# Mutations in a minibinder against a Fic-like C-terminal domain protein

The target is Filamentation induced by cAMP protein Fic-like C-terminal domain-containing protein.

Target sequence: MKKKEVTPKVKRLLSVITGDHSRNELQQILSLKDADHFRKTYLLPAIKTGCLEMTRPDKPKSRLQKYRLTVEG

Starting binder sequence: QEISERAFVRIAARVLRRYGRRDLRGASEAERHRVRTRVAIRASRAIRARAAREGQPVDELLAGLVLRRVTLAPDAPNPEELVREIERRAQ

All structures and binding effects described here are computed, not measured.

## Helices 2 and 3 and their scaffold

The first variant, S44N/E60Q/L61H, ranks far lower than the starting design, which is the initial reference. In the reference, binder Ser44 on helix 2 hydrogen-bonds to target Ser31 and the target Ile29 backbone. On helix 3, Glu60 forms a salt bridge with target Arg12, and Leu61 rests against target Lys11. The variant cannot be placed reliably on the target, perhaps partly because glutamine lacks the charge for that bridge.

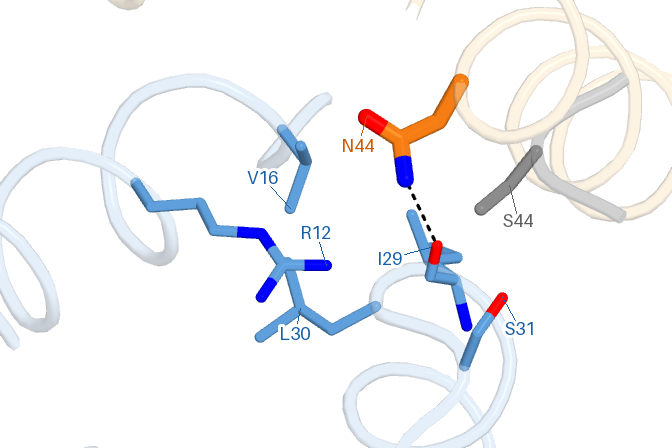
S44N near target Ile29 and Ser31, with the old side chain gray, the new one orange and target residues blue. These views use one predicted model apiece and draw its polar contacts as dashes; some don't hold up in repeat predictions, and the text doesn't count them.

R36Y with R68Q is predicted to be severely damaging. Binder Arg36 on helix 2 has no stable contact in the reference, whereas Arg68 on helix 3 lies against target Ser15. Shortening Arg68 is the more direct explanation, but the variant's binding mode is uncertain.

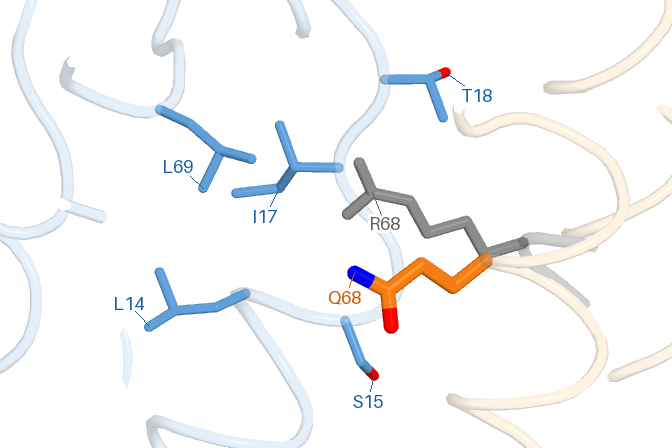
R68Q beside target Ser15, Ile17 and Thr18.

With F8L, A52R and T71A, on helices 1, 2 and 3 respectively, predicted binding is much stronger. Binder Thr71 only grazes target Thr18, and none of the new residues makes a lasting contact. Elsewhere, binder Arg68 gains contact with target Thr18, His33 switches a hydrogen bond from the target Asp20 backbone to target Glu25, and His33 and Thr37 lose contact with target His21. These shifts do not clearly explain the gain. The variant becomes the reference.

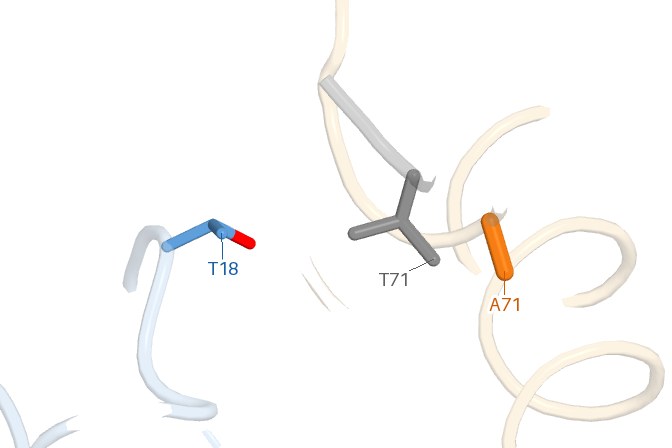
T71A next to target Thr18.

The combination R45F/R68I/L72G is computed to be highly unfavorable. Binder Arg45 on helix 2 only brushes the target, but on helix 3, Arg68 hydrogen-bonds to the target Ser15 backbone and Leu72 meets target Val16. Isoleucine cannot supply that bond, and glycine removes a hydrophobic side chain while tending to loosen helices. Either could explain why no dependable complex emerges.

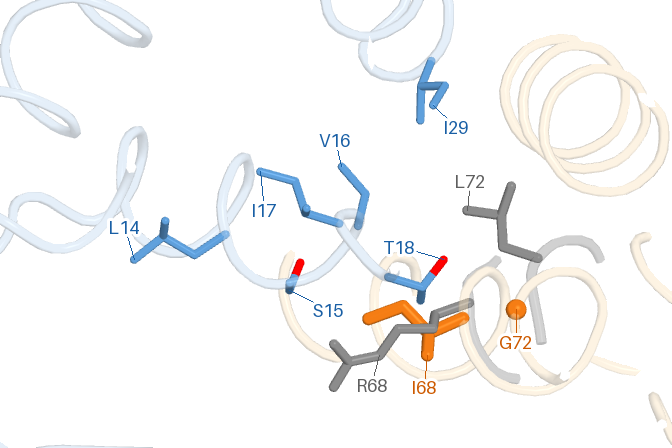
R68I and L72G with target Ser15, Val16 and Thr18.

D23G on helix 1 with H33N on helix 2 ranks far higher, and both mutations are carried forward. Binder position 23 has no persistent contact before or after. Where His33 bonds to target Glu25, Asn33 sits against target Asp20 and hydrogen-bonds to its backbone. Binder Arg36 gains a bond to the target Thr18 backbone and Thr37 one to target His21, although the Arg68 bond to target Ser15 and the Leu72 contact with target Val16 are lost. The compact amide may let helix 2 settle against this target loop.

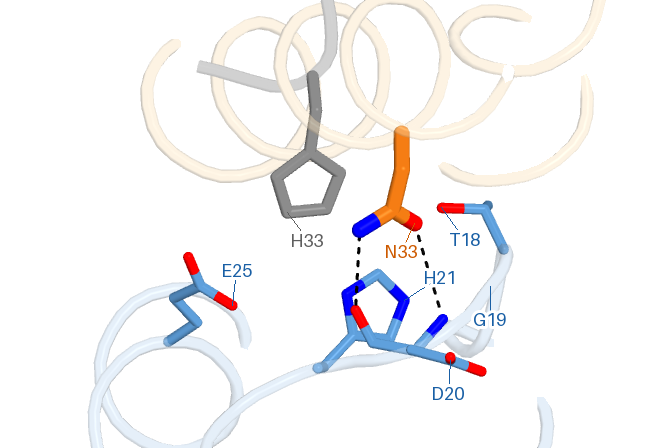
H33N among target Thr18, Asp20, His21 and Glu25.

For R68Y/A71M/L72A, all on helix 3, the predicted effect is strongly negative. In the current reference, binder Arg68 hydrogen-bonds to the target Ile17 backbone, and all three positions touch target Thr18, Ala71 only lightly. The variant has no well-defined placement, possibly because a rigid tyrosine and a short alanine fit this loop poorly.

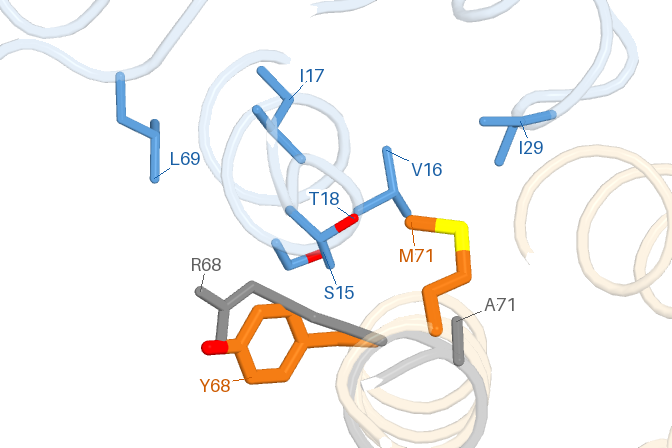
R68Y and A71M near target Ser15, Ile17 and Thr18.

## The periphery of the interface

Y19H on helix 1 with E80R on helix 4 is predicted to be tolerated, ranking about level with the reference, which is retained. Neither binder position engages the target before or after, which may be why even a charge reversal makes little difference.

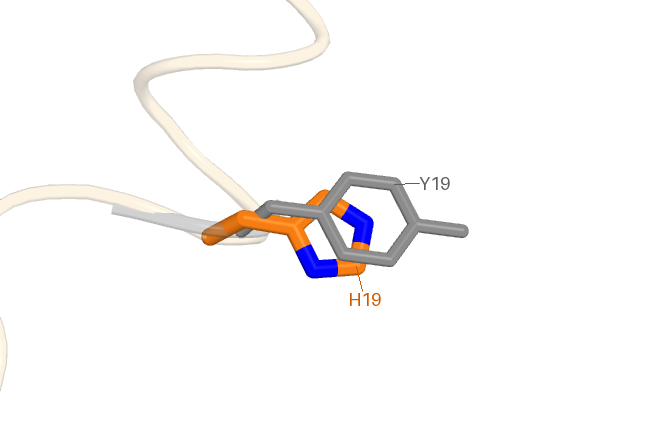
Y19H, with no target residue close enough to draw.

Predicted binding is much weaker with E2L, in the N-terminal loop, and A7E, on helix 1. Neither original residue holds a target contact, yet the complex becomes uncertain. The contacts offer no explanation, though a disturbance of the binder's own fold is possible.

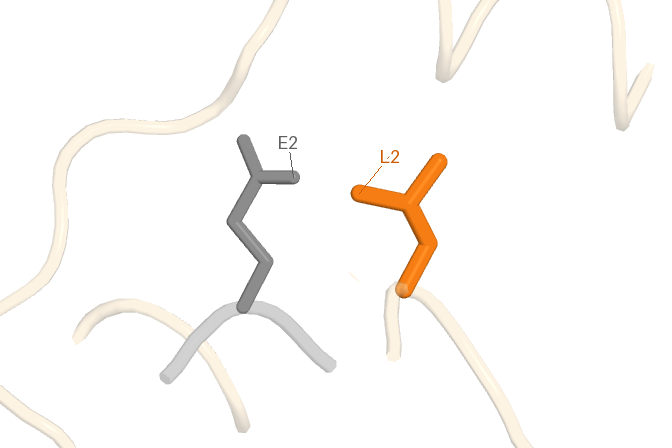
E2L, overlaid on the reference pose, with no target residue within drawing range.

## The target surface from Lys11 to His21 and around Ile29

N33K/A71E/L72Y ranks far lower. All three new binder residues touch target Thr18, and Lys33 and Glu71 hydrogen-bond to it. However, the bonds from Asn33 to target Asp20, Arg36 to target Thr18 and Thr37 to target His21 disappear. Contacts crowded onto one threonine appear to be a poor substitute for bonds spread along the loop.

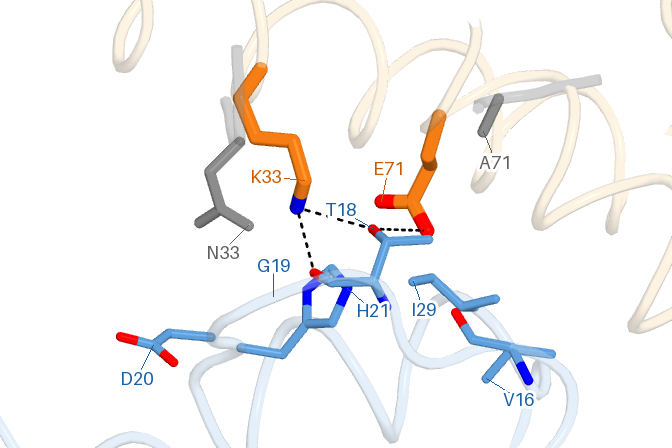
N33K and A71E around target Thr18, Asp20 and His21.

The helix 3 pair G64K/R68S is computed to be very unfavorable. Binder Gly64 skims target Ser15 and Val16, where lysine may be too large and would bring positive charge near target Arg12. Serine is probably too short to reach the target Ile17 backbone as Arg68 does. The variant's own contacts cannot be assigned reliably.

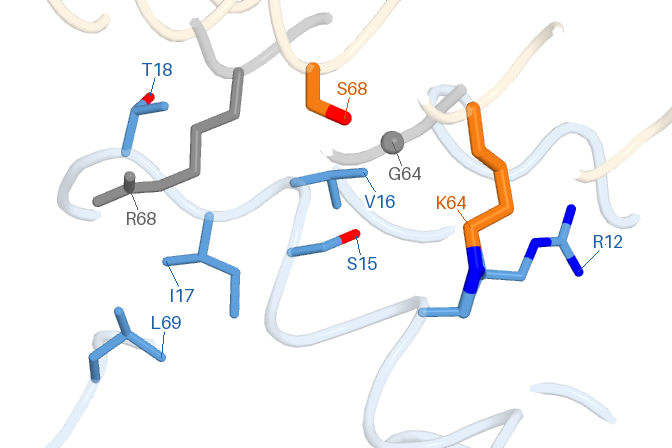
R68S and G64K with target Arg12, Ser15, Val16 and Ile17.

R48L, L61V and L72Y together have a large negative predicted effect. Binder Arg48 on helix 2 leans on target Ser31 but lies close to the similarly charged target Arg12. Any relief of that repulsion may be outweighed by disrupted packing, including that of Leu61 on target Lys11 and Leu72 on target Thr18. The binder's position is left unresolved.

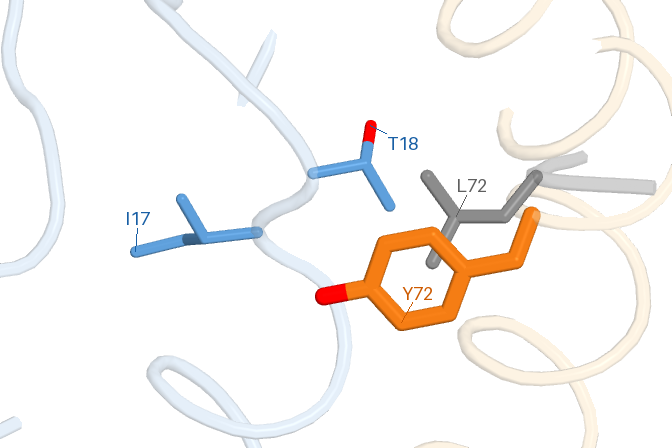
L72Y beside target Ile17 and Thr18.

On helix 3, E60K/L65Q/L67M is predicted to be highly damaging, with no trustworthy binding mode. Binder Leu65 normally rests on target Ser15, while Leu67 scarcely reaches target Ile29. Lysine at 60 would turn the attraction to target Arg12 into repulsion, a plausible cause that this variant does not isolate.

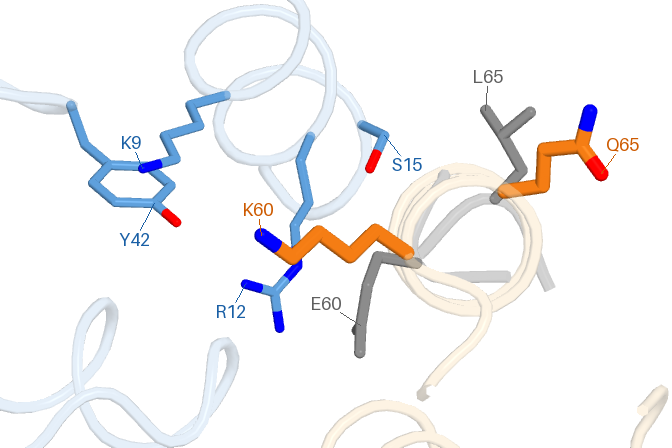
E60K and L65Q, overlaid on the reference pose, near target Arg12 and Ser15.

S44V with A49E, both on helix 2, ranks far below the reference. Binder Ala49 has no regular target partner, but Ser44 fits against target Ile29 and hydrogen-bonds to its backbone. Valine is branched and lacks the hydroxyl, which may account for the poorly defined complex.

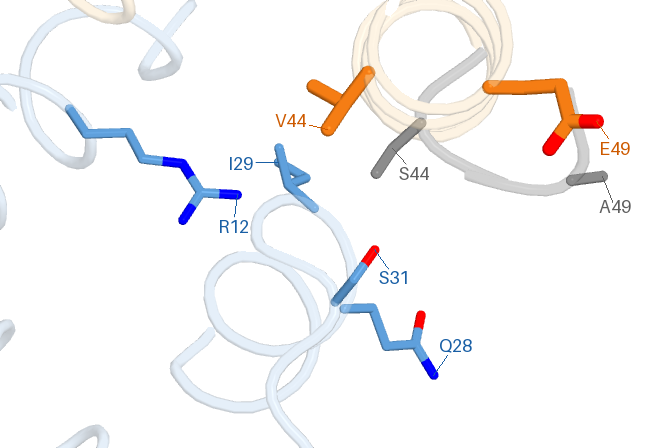
S44V and A49E with target Gln28, Ile29 and Ser31.

G64D with L65N, on helix 3, gives weaker predicted binding. Binder Asp64 gains a salt bridge to target Arg12 and meets target Val16, but Asn65 loses the leucine's contact with target Ser15. Among other shifts, Leu61 moves from target Lys11 to target Arg12, and Arg68 loses its bond to target Ile17. The added charge pair apparently does not cover these losses.

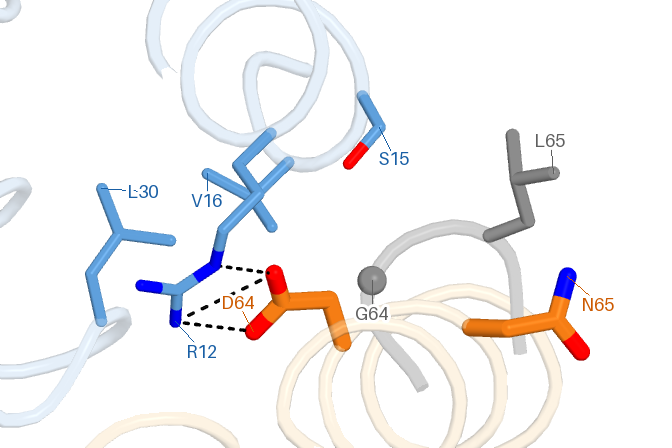
G64D and L65N near target Arg12, Ser15 and Val16.

N33H with L72R is computed to be strongly unfavorable. Binder His33 keeps the bond to the target Asp20 backbone, Arg72 still touches target Thr18, and Arg68 gains a bond to target Ser15. Yet Arg36 and Thr37 lose their bonds to the target loop, as they do in the Lys33 variant. This suggests that larger residues at 33 displace their neighbors, although Arg72 may also contribute.

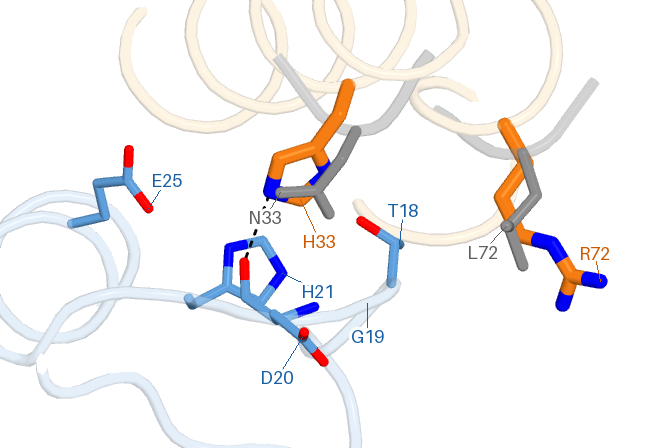
N33H and L72R along target Thr18, Gly19, Asp20 and His21.

Predicted binding is far weaker for N33D/G64S/R68Q, and no reliable arrangement is found. Binder Asp33 would lose the amide's hydrogen-bond donor and place negative charge beside target Asp20. Ser64 would add bulk near target Val16, and Gln68 may fall short of the target Ile17 backbone. These effects cannot be separated.

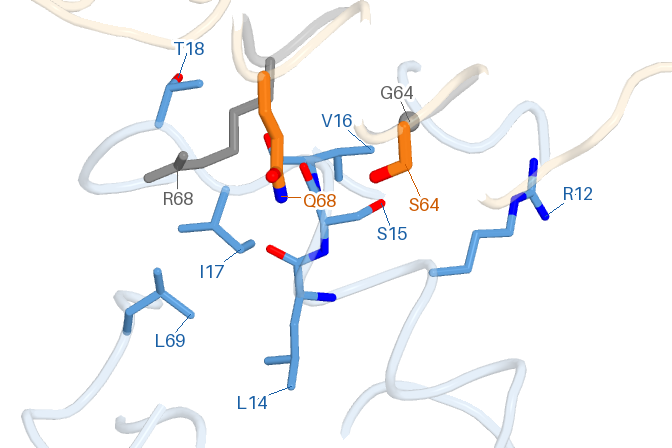
R68Q and G64S, overlaid on the reference pose, near target Ser15, Val16 and Ile17.

## Helices 1 and 4 behind the interface

A13L on helix 1 with L82A on helix 4 is predicted to be advantageous and becomes the reference. Neither binder position contacts the target consistently, before or after. The benefit may come from the binder's internal packing, but the interface contacts do not account for it.

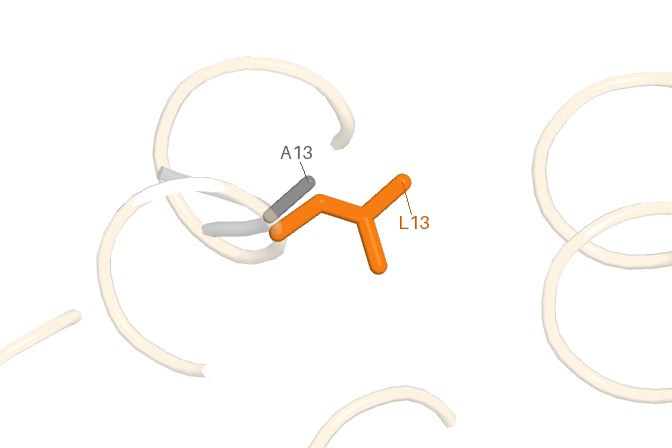
A13L, with no target residue near enough to show.

## What the target wants from a binder

The best design overall carries F8L, A13L, D23G, H33N, A52R, T71A and L82A. It ranks far higher than the start and has a confidently predicted interface.

Final binder sequence: QEISERALVRIALRVLRRYGRRGLRGASEAERNRVRTRVAIRASRAIRARARREGQPVDELLAGLVLRRVALAPDAPNPEEAVREIERRAQ

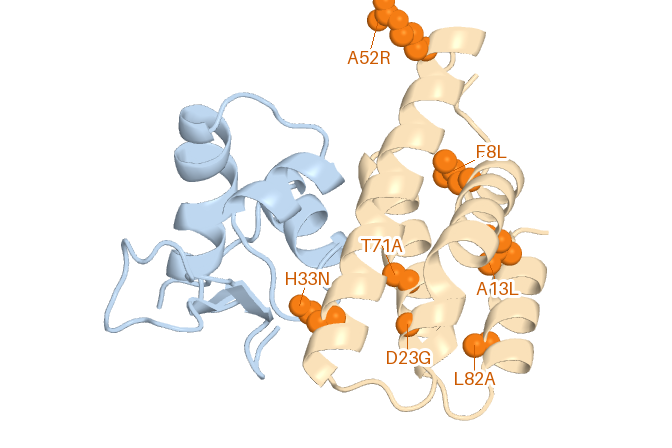
The final complex, with the target pale blue, the binder pale orange and side chains that differ from the start as orange spheres.

Because every variant combines mutations, preferences at single positions are inferences. On binder helix 2, the predictions favor hydrogen bonds spread along the target loop from Thr18 to His21, made by a compact, neutral Asn33 together with Arg36 and Thr37. Farther along, nonpolar Ala40 and Ile41 cover target Ile29, the small hydroxyl side chain of Ser44 bonds to its backbone, and Arg45 bonds to target Gln28.

On binder helix 3, they favor acidic Glu60 opposite target Arg12, glycine at 64, and leucines at 61, 65 and 72 against target Lys11, Ser15 and Thr18. Arg68 supplies a long hydrogen-bond donor to the target backbone, and every variant replacing it ranks far lower.

The predictions argue against larger or acidic residues at binder position 33, losing the negative charge at 60, replacing Ser44 or those leucines, and adding contacts at the expense of the loop hydrogen bonds. Positions outside the interface also deserve attention, since mutations there can move predicted binding in either direction.